# Side-chain preferences of an antibody Fv designed against the Obg OCT domain

The target was the OCT domain of the GTPase Obg from Brevibacillus brevis. The site spanned a partly hydrophobic helical patch, an exposed strand edge and neighbouring loops rich in acidic residues.

Target sequence: RAEKEPDAFEITRDNEVFVVSGEKIEKLVRMTNLNSYDAAQRFARQMRSMGVDDALRKLGAKDGDTVRIGKLEFDFVE

Starting Fv: VH: QVQLVQSGAEVKKPGASVKVSCKASGYNFFMHSIHWVRQAPGQGLEWMGRIIALSGKTKYAPRLQDRVTMTRDTSTSTVYMELSSLRSEDTAVYYCARISSLAGALIYWGQGTTVTVSS VL: DVVMTQSPLSLPVTLGQPASISCKSSQSLLDSDGRNYFNWFQQRPGQSPRRLIYEISKRFSGVPDRFSGSGSGTDFTLKISRVEAEDVGVYYCMQRIEAPLTFGQGTRLEIK

Co-folded model of the target and the binder:
């Protein structure tokens, strides 16, 4: 089978939490200072461009649902 | 540890405005929304709206949308709720909260800010 | 708006005895993802609310197992198997399936 592309991700569930996993997005979380306004904005744009927002929406995520990537948890927004 | 610390009690006259602050600490401020909920004396809880800390975008309860404004200051990790054209029925305790679905995590509430509207 | 209706509004209980609180929603809280967007909260005297139960029956960490939730669709029940003095307070149901988020009127639990 072909290897996953670097931007590939999977979404699973841990009870009410949507868990997003993938090489690129987990590395971005580890390497980004998400307490920085500019860095958080870039991170959000990258998640959107990778299709994470759209995938979560298609899976039924609602405003305020928790998303986890590695050790990071954040609120899904519609 | 996660903390939401609100500004102090306020007494206002009908027709005035009030602005309550909520300073967040102990977590990634930009990664979570802040909600506002109020509780009139002897009454239940009423959701007022929420603000997305990163974008500043808001969603308000339809009953209040003409009078409520929520903002944030990205440099101080602080959210504000302003309610205008105050009436006596706006007398309540106002809470900011991180209201989200988290397996194994707790919702975090501020200590509450009492706003009294009286002649 | 989704209307949440609790009963009873006042619930005096003898220590050690069971308590039961009902909540009805004006529409189904079951979403297409198979989850029910329904929560129970407890507000002790002089305190901010805290979450007890999510998705009808799942306890938050630190919530004693004497608290249990059940129900489906539009009818939900919170049970306390043996009421303790620390359980005094007001209990609220809440829906999160759509904005505005709405709460039940509250049920005041008191010790007889």
């Amino acid at each position: 089978r072909a290897e996953k592309e670097p931007d590939a991700f999977e979404i699973t569930r841990d009870n009410e939490v949507f868990v997003v996993s993938g090489e690129k997005i987990e590395k971005l979380v580890r390497m980004t200072n998400l307490n920085s306004y500019d860095a958080a904005q870039r991170f959000a744009r990258q998640m959107r461009s990778m299709g994470v927002d759209d995938a979560l929406r298609k899976l039924g995520a609602k405003d305020g649902d928790t998303v986890r990537i590695g050790k990071l948890e954040f609120d899904f927004v519609e | 540890q996660v903390q939401l610390v609100q500004s102090g009690a306020e007494v206002k006259k009908p027709g005035a405005s009030v602005k309550v602050s909520c300073k967040a600490s102990g977590y990634n401020f930009f990664m979570h929304s802040i909600h506002w909920v109020r509780q009139a004396p002897g009454q239940g809880l009423e959701w007022m709206g929420r603000i997305i800390a990163l974008s500043g975008k808001t969603k308000y309860a339809p009953r209040l949308q003409d009078r409520v404004t929520m903002t944030r200051d990205t440099s101080t990790s602080t959210v504000y709720m302003e309610l205008s054209s105050l009436r006596s029925e706006d007398t309540a305790v106002y809470y900011c909260a991180r209201i989200s679905s988290l397996a194994g995590a707790l919702i975090y509430w501020g200590q509450g800010t009492t706003v009294t509207v009286s002649s | 708006d989704v209307v949440m209706t609790q009963s009873p509004l006042s619930l005096p209980v003898t220590l050690g005895q069971p308590a039961s609180i009902s909540c009805k929603s004006s529409q189904s809280l079951l979403d297409s993802d198979g989850r029910n967007y329904f929560n129970w909260f407890q507000q002790r005297p002089g305190q901010s609310p805290r979450r007890l139960i999510y998705e009808i029956s799942k306890r938050f960490s630190g919530v004693p197992d004497r608290f249990s939730g059940s129900g489906s669709g539009t009818d939900f029940t919170l049970k306390i198997s043996r009421v303790e003095a620390e359980d005094v307070g007001v209990y609220y149901c809440m829906q999160r399936i759509e904005a505005p988020l709405t709460f039940g009127q509250g049920t005041r639990l008191e010790i007889k």

Residues are numbered sequentially along each chain, not by an antibody scheme. Every structure and binding outcome described here was predicted by computation, not measured. Each trial applied swaps to the template, the best design up to that point, beginning with the starting Fv.

## Trial 1

The first swaps were heavy-chain Phe30→Leu + light-chain Lys58→Asn. Phe30 lay against target Asn35, Ser36, Tyr37 and Ala40, while Lys58 grazed target Asn15. The predicted affinity of the variant, set against the template, came out far behind.

Leu30 no longer reached target Ser36, Asn58 made no lasting contact, and heavy-chain Arg72 lost its hydrogen bond to target Tyr37. Contacts with target Leu72 and Glu16 also lapsed, but neither swap could be blamed alone.

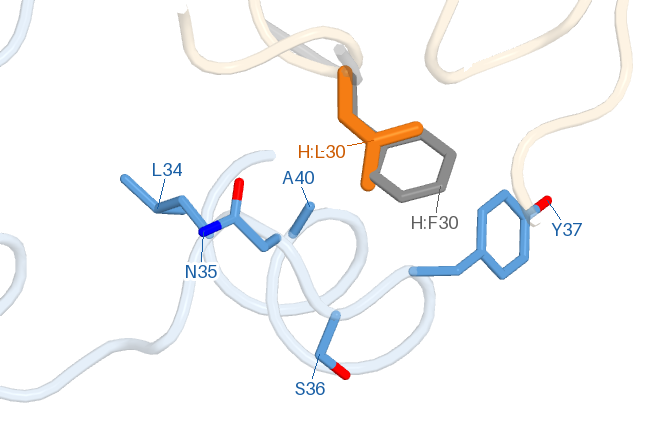
Heavy-chain Phe30→Leu beside target Asn35, Ser36, Tyr37 and Ala40, with the old side chain gray, the new one orange and target residues blue. Only one of the repeated predictions is pictured each time, with dashes for its possible hydrogen bonds; the text goes by what most predictions agree on, which may be fewer bonds.

## Trial 2

Heavy-chain Leu54→Tyr + light-chain Tyr37→Gln replaced a leucine nestled against target Tyr37, Ala40 and Gln41 and a tyrosine resting on target Lys62. The thing to know about this pair was that it greatly weakened the predicted interaction.

No reliable binding pose emerged. The target helix may have lacked room for a ring, or the lysine may have needed its aromatic partner.

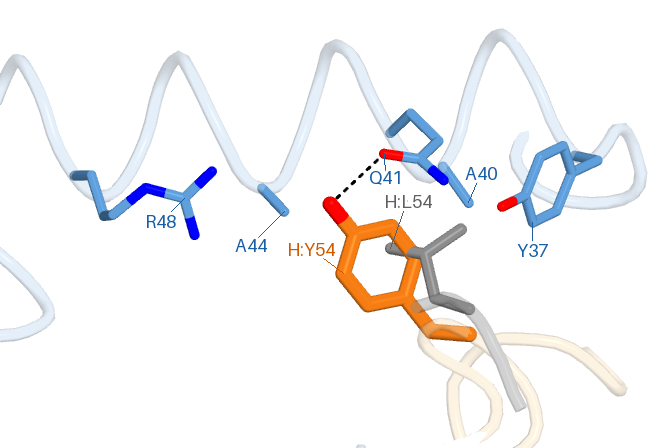
Heavy-chain Leu54→Tyr near target Tyr37, Ala40 and Gln41.

## Trial 3

Next came heavy-chain Leu102→Ile + light-chain Arg96→Ser. Leu102 touched target Thr66 and hydrogen-bonded through its backbone to target Glu16; Arg96 bonded to the backbone of target Asp63 and formed a salt bridge with target Asp65. The computed result was weaker binding.

Ile102 lay against target Asp65, Ser96 made no stable contact, and nearby hydrogen bonds to target Glu16 disappeared. Removing a positive charge from beside the acidic loop was a plausible cause.

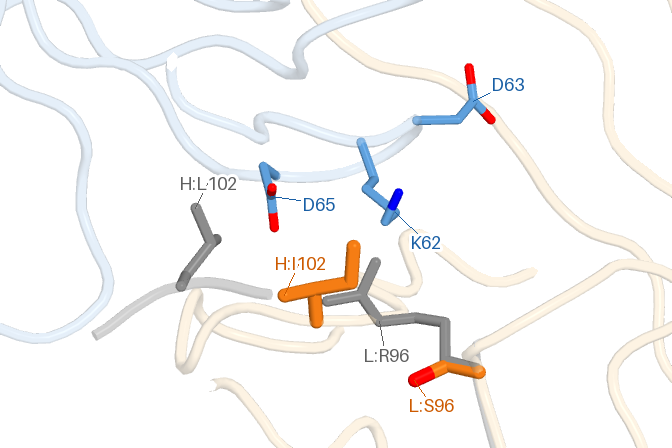
Heavy-chain Leu102→Ile + light-chain Arg96→Ser near target Lys62, Asp63 and Asp65, with the old binder superimposed on the new pose.

## Trial 4

Heavy-chain Met31→Lys + His32→Lys altered CDR-H1. Met31 sat among target Leu34, Ala40, Leu72 and Phe74 and paired backbones with target Asp75; His32 touched target Phe74 and hydrogen-bonded to target Glu73 and Asp75. The mutant was expected to bind far less avidly than the template.

The complex could not be modelled with confidence. Burying a charged amine among hydrophobic residues was probably costly, as was any loss of the histidine's bonds.

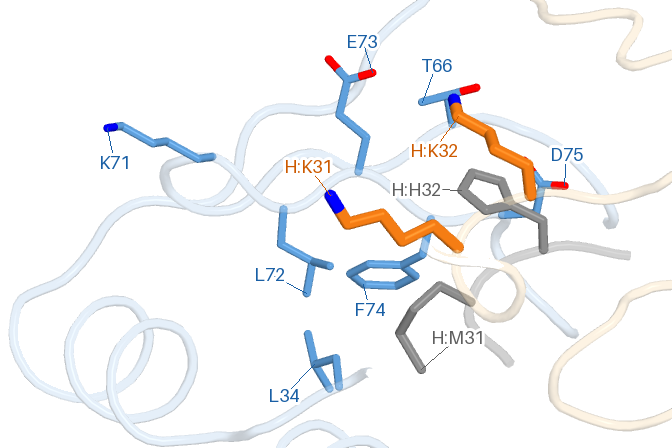
Heavy-chain Met31→Lys + His32→Lys with target Leu34 and Leu72 to Asp75.

## Trial 5

In heavy-chain Tyr27→Asn + Arg50→Lys, the outgoing tyrosine brushed target Asn35 and the arginine formed a salt bridge with target Asp63. Against the target, the swaps made for a worse predicted binder.

Lys50 kept the bridge and Asn27 hydrogen-bonded to target Asn35, so the local contacts did not explain the decline. The cost may have been indirect, since heavy-chain His32 and Arg72 lost their bonds to target Asp75 and Tyr37, respectively.

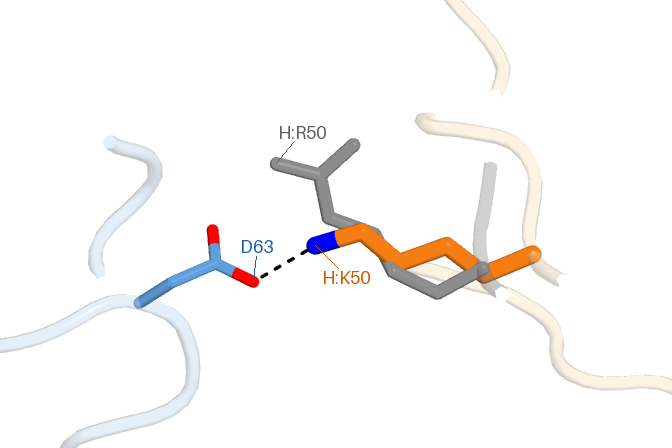
Heavy-chain Arg50→Lys opposite target Asp63.

## Trial 6

Heavy-chain Tyr27→Leu + Leu54→Phe changed a residue that skimmed target Asn35 and another seated on target Tyr37, Ala40 and Gln41. The variant's predicted grip on the target loosened sharply.

Its placement was too uncertain to assign contacts. As in Trial 2, a ring at heavy-chain position 54 may have crowded the helix, although neither trial isolated that change.

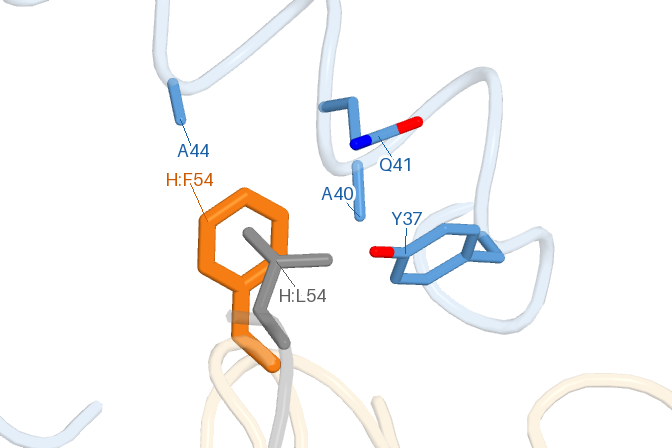
Heavy-chain Leu54→Phe near target Tyr37, Ala40, Gln41 and Ala44.

## Trial 7

Heavy-chain Phe30→Glu + Ser100→Thr replaced the ring covering target Asn35 to Tyr37 and Ala40, together with a serine lightly touching target Gly64, Thr66 and Asp75. The variant's computed affinity came out far behind the template's.

No dependable pose was found. A carboxylate, which favors water, was probably a poor substitute for a broad nonpolar surface.

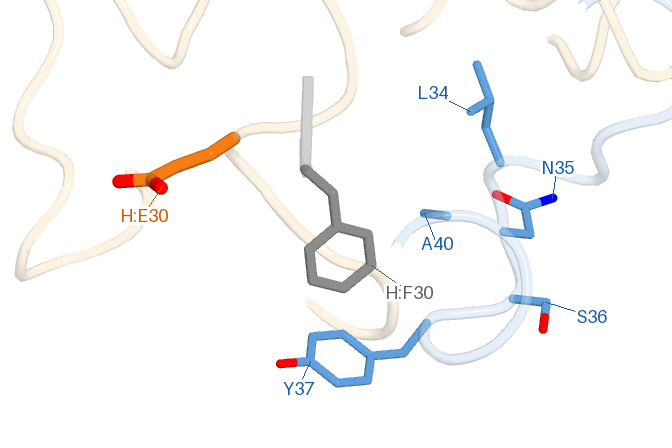
Heavy-chain Phe30→Glu beside target Asn35, Ser36, Tyr37 and Ala40.

## Trial 8

Heavy-chain Asn28→Leu + Ser33→Met exchanged small polar residues. Asn28 hydrogen-bonded to target Asn35, and the backbone of Ser33 to target Asp75. The point to note was that the pair strengthened the predicted interaction, and it entered the template.

Leu28 settled against target Leu34 and Asn35. Met33 kept the backbone bond while lying along target Asp63, Gly64, Asp75 and Val77. Broader packing at either position, or both, likely accounted for the gain.

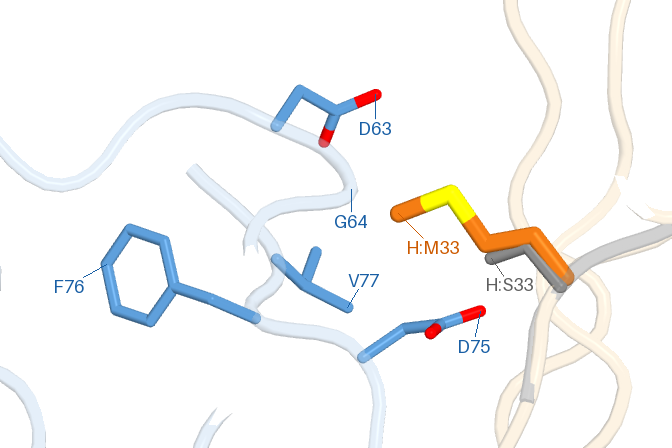
Heavy-chain Ser33→Met with target Asp63, Gly64, Asp75 and Val77.

## Trial 9

Heavy-chain Leu102→Asp + light-chain Arg35→Tyr followed. Leu102 now touched target Glu16, Val17, Asp65 and Thr66; Arg35 bonded to the backbones of target Asn15 and Glu16 but lay near target Arg13. Tighter binding was computed, and both swaps were carried forward.

Tyr35 rested against target Arg13 and Asn15, keeping the bond to the latter's backbone, and light-chain Lys58 gained a bond to that asparagine. Asp102 made only glancing contacts, so relief of repulsion between the arginines seemed the likelier explanation, though it was not tested separately.

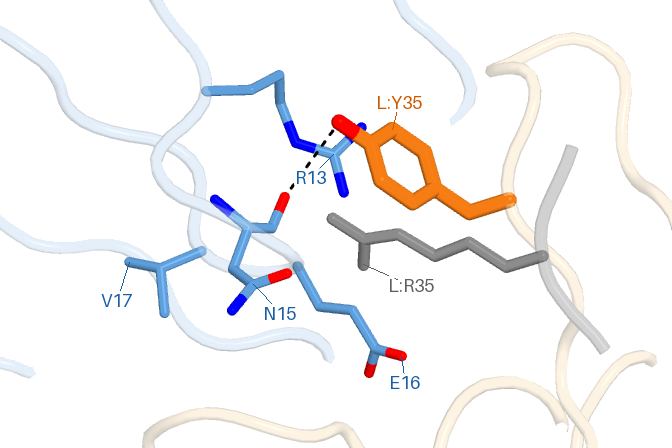
Light-chain Arg35→Tyr near target Arg13, Asn15 and Glu16.

## Trial 10

Heavy-chain Ser101→Asp + light-chain Ile97→Thr replaced a serine whose backbone bonded to target Thr66 and an isoleucine that grazed target Lys62. The mutant was predicted to bind much less avidly than the template.

The pose shifted: Asp101 brushed target Lys4 and Glu5, Thr97 paired backbones with target Ala2, and hydrogen bonds to target Tyr37, Asp65 and Asp75 were lost. Another carboxylate beside heavy-chain Asp102 may have been too much for this acidic surface.

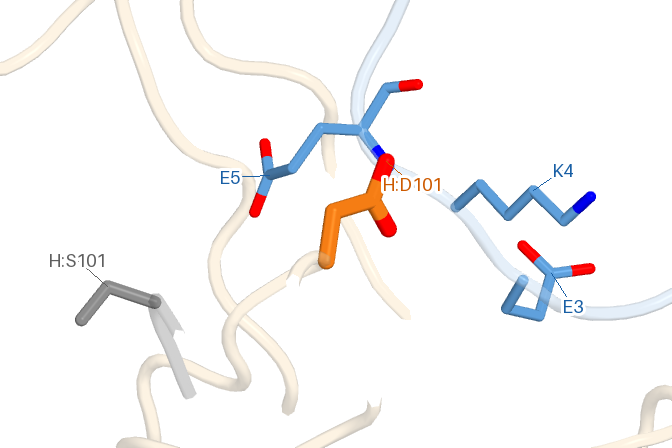
Heavy-chain Ser101→Asp near target Glu3, Lys4 and Glu5, with the old binder superimposed on the new pose.

## Trial 11

Heavy-chain Ile52→Pro + Gly104→Asp altered an isoleucine touching target Val77 and a glycine without a stable partner. Against the target, the pair made for an essentially unchanged binder in the prediction, and the template was retained.

Pro52 still met the valine, Asp104 stayed unengaged, and heavy-chain Ser100 gained a bond to target Thr66. A compact nonpolar residue apparently sufficed at position 52.

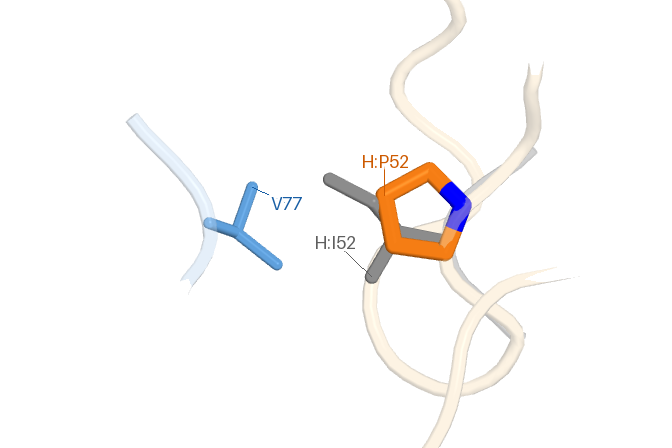
Heavy-chain Ile52→Pro beside target Val77.

## Trial 12

Heavy-chain Phe30→Leu + Gly104→Lys revisited the ring over target Asn35 to Tyr37 and Ala40, and the unengaged glycine. The variant's modelled grip loosened markedly.

Leu30 reached only target Tyr37 and Ala40, Lys104 found no steady partner, and heavy-chain Leu28 and Arg72 lost contacts around the helix. Light-chain Tyr37 also stopped packing against target Asp65, suggesting a disturbance extending beyond position 30.

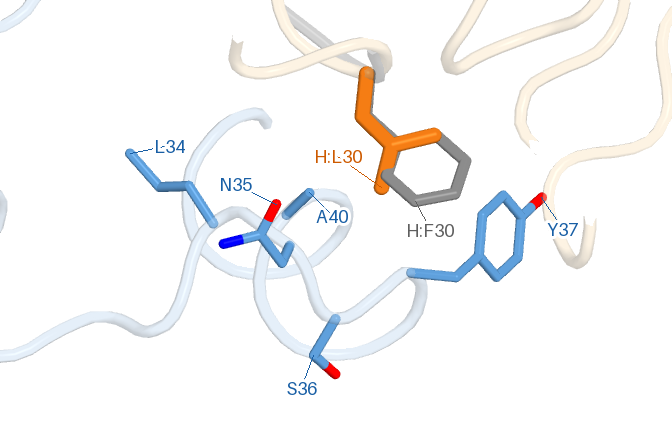
Heavy-chain Phe30→Leu with target Leu34 to Tyr37 and Ala40.

## Trial 13

The swaps were heavy-chain Met33→Tyr + light-chain Asn36→Tyr. Met33 lay along target Asp63, Gly64, Asp75 and Val77, whereas Asn36 had no persistent contact. Set against the template, the variant's predicted affinity came out behind.

Tyr33 kept that packing and added a hydrogen bond to target Asp63, and Tyr36 skimmed target Glu16. However, heavy-chain Met31 lost target Ala40 and Leu72, and heavy-chain His32 its bond to target Asp75. The bulkier ring at position 33 may have unseated its neighbours.

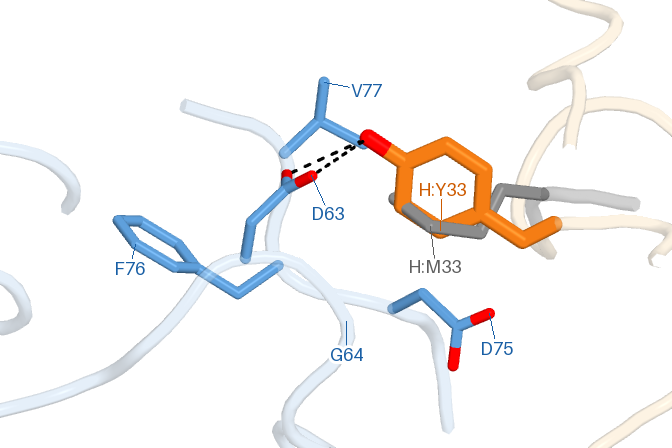
Heavy-chain Met33→Tyr with target Asp63, Gly64, Asp75 and Val77.

## Trial 14

Heavy-chain Met33→His + Ile52→Tyr changed the same methionine and the isoleucine that shared target Val77 with it. The main finding was that the pair severely weakened the predicted interaction.

His33 gained a bond to target Asp75 but gave up packing on target Gly64, Asp75 and Val77, while Tyr52 still touched the valine. Heavy-chain Met31 again lost target Ala40 and Leu72, so the new rings perhaps displaced CDR-H1.

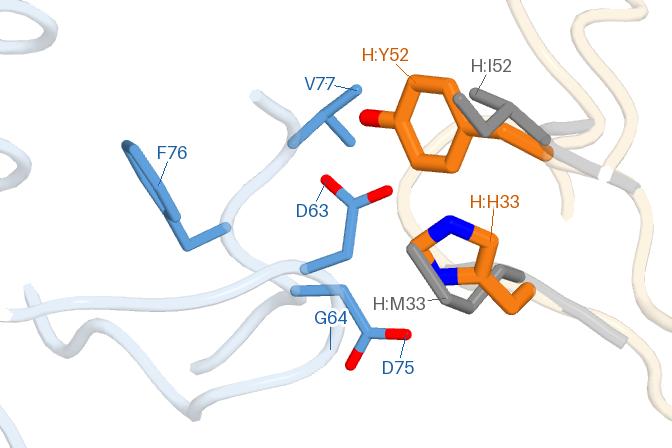
Heavy-chain Met33→His + Ile52→Tyr near target Asp63, Asp75 and Val77.

## Trial 15

Heavy-chain Met31→Lys + light-chain Tyr35→Trp replaced the methionine among target Leu34, Ala40, Leu72 and Phe74 and the tyrosine against target Arg13 and Asn15. The computation gave much weaker binding.

Lys31 retained the backbone pairing with target Asp75 but lost target Leu34 and Ala40. Trp35 touched target Asn15 and Glu16 without the tyrosine's hydrogen bond. In keeping with Trial 4, lysine appeared ill suited to the hydrophobic patch, though tryptophan may have contributed.

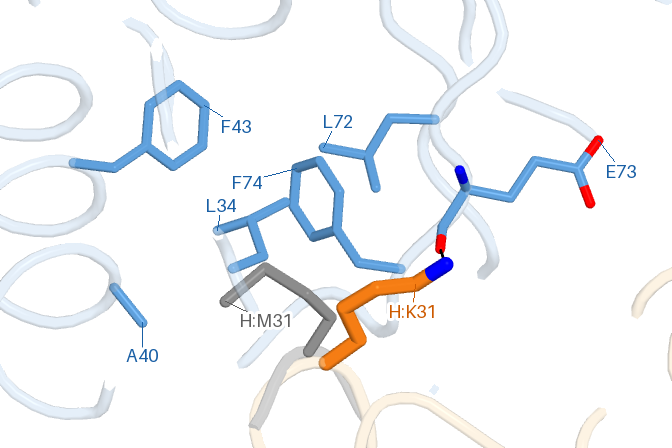
Heavy-chain Met31→Lys among target Leu34, Ala40, Phe43, Leu72 and Phe74.

## Trial 16

Heavy-chain Phe30→Leu + light-chain Asn36→Thr again removed the ring from target Asn35 to Tyr37 and Ala40, this time alongside an asparagine with no steady contact. The mutant was expected to bind about as well as the template, which stayed in place.

Leu30 touched only target Tyr37 and Ala40, Thr36 remained unengaged, and heavy-chain Leu28 and Arg72 lost the same contacts as in Trial 12. Leucine could therefore be tolerated, implying that the large losses in Trials 1 and 12 depended on the accompanying swap or the background.

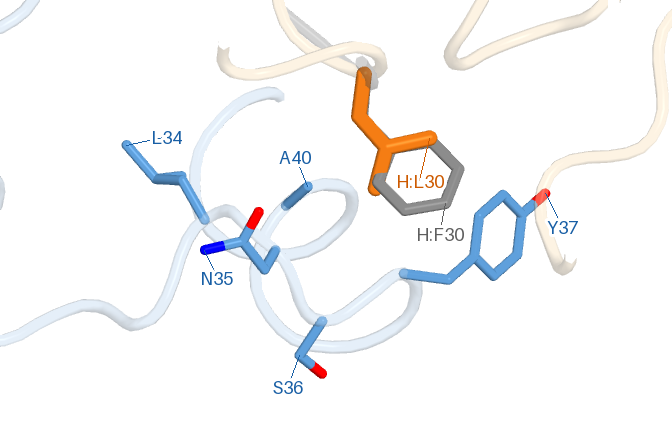
Heavy-chain Phe30→Leu near target Asn35, Tyr37 and Ala40.

## Trial 17

Heavy-chain Leu54→Thr + Ser101→Thr altered the leucine on target Tyr37, Ala40 and Gln41 and the serine bonded to target Thr66. Against the target, these made for a far worse predicted binder.

The resulting pose was unreliable. Threonine may have been too short and polar for the helix, or its branching awkward in CDR-H3.

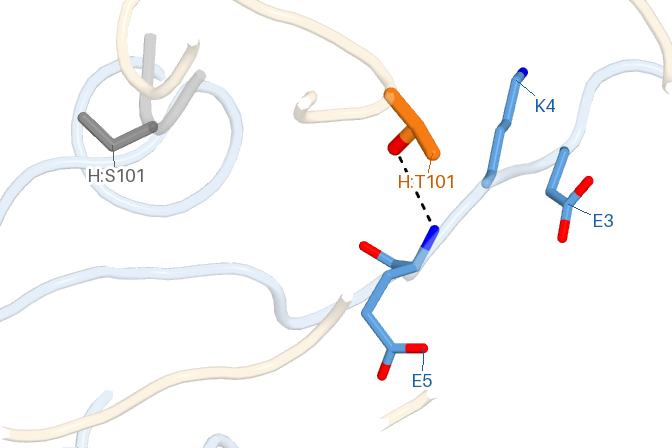
Heavy-chain Ser101→Thr with target Glu3, Lys4 and Glu5, the old binder overlaid on the new pose.

## Trial 18

Heavy-chain Ala103→Gly + light-chain Ala99→Tyr changed an alanine that grazed target Glu16 and another with no lasting contact. The variant's predicted grip tightened, and it became the template.

Gly103 hydrogen-bonded through its backbone to target Glu16, while Tyr99 both leaned on and bonded to target Asp63. Glycine's flexibility, tyrosine's reach or both presumably outweighed the loss of contact between heavy-chain Met31 and target Ala40 and of the backbone bond from heavy-chain Ser101 to target Thr66.

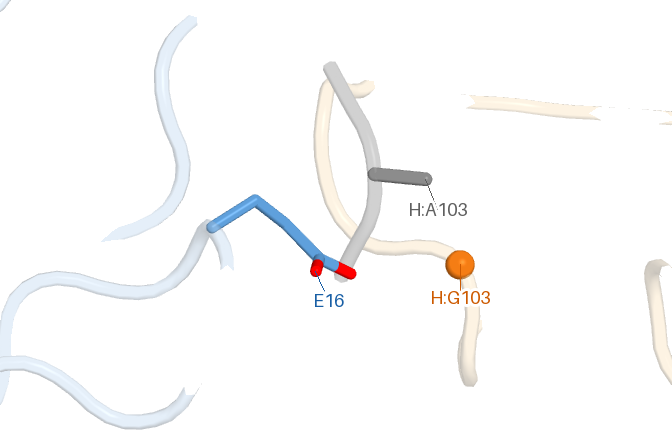
Heavy-chain Ala103→Gly beside target Glu16.

## The final design and the target's preferences

The best design came from Trial 18 and was predicted to bind far better than the starting Fv, through a confidently modelled interface. It carried heavy-chain Asn28→Leu + Ser33→Met + Leu102→Asp + Ala103→Gly and light-chain Arg35→Tyr + Ala99→Tyr.

Final Fv: VH: QVQLVQSGAEVKKPGASVKVSCKASGYLFFMHMIHWVRQAPGQGLEWMGRIIALSGKTKYAPRLQDRVTMTRDTSTSTVYMELSSLRSEDTAVYYCARISSDGGALIYWGQGTTVTVSS VL: DVVMTQSPLSLPVTLGQPASISCKSSQSLLDSDGYNYFNWFQQRPGQSPRRLIYEISKRFSGVPDRFSGSGSGTDFTLKISRVEAEDVGVYYCMQRIEYPLTFGQGTRLEIK

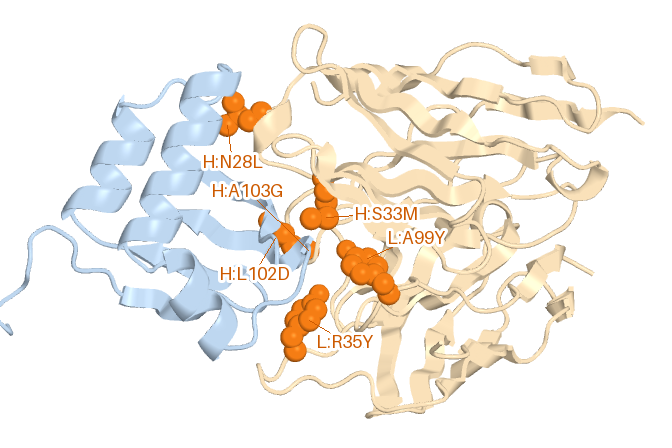
The final complex, with the target pale blue, the binder pale orange and side chains that differ from the start as orange spheres.

Because swaps came in pairs, preferences at single positions remained inferences. In the heavy chain, the predictions favored a largely nonpolar CDR-H1: Leu28 and Phe30 by the helix, with leucine sometimes tolerated at 30, Met31 in the hydrophobic patch, and a flexible Met33 beside the hydrogen-bonding His32 at the strand edge. They also favored Arg50 opposite target Asp63, a compact nonpolar residue at 52, leucine at 54, and small residues at 101 and 103.

In the light chain, they favored Arg96 against target Asp65, and tyrosines, which can both pack and hydrogen-bond, at 35, 37 and 99. They argued against charge at heavy-chain 30, 31 and 101, rings at heavy-chain 33 and 54, and any new hydrogen bond gained at the expense of the existing CDR-H1 fit along the target strand.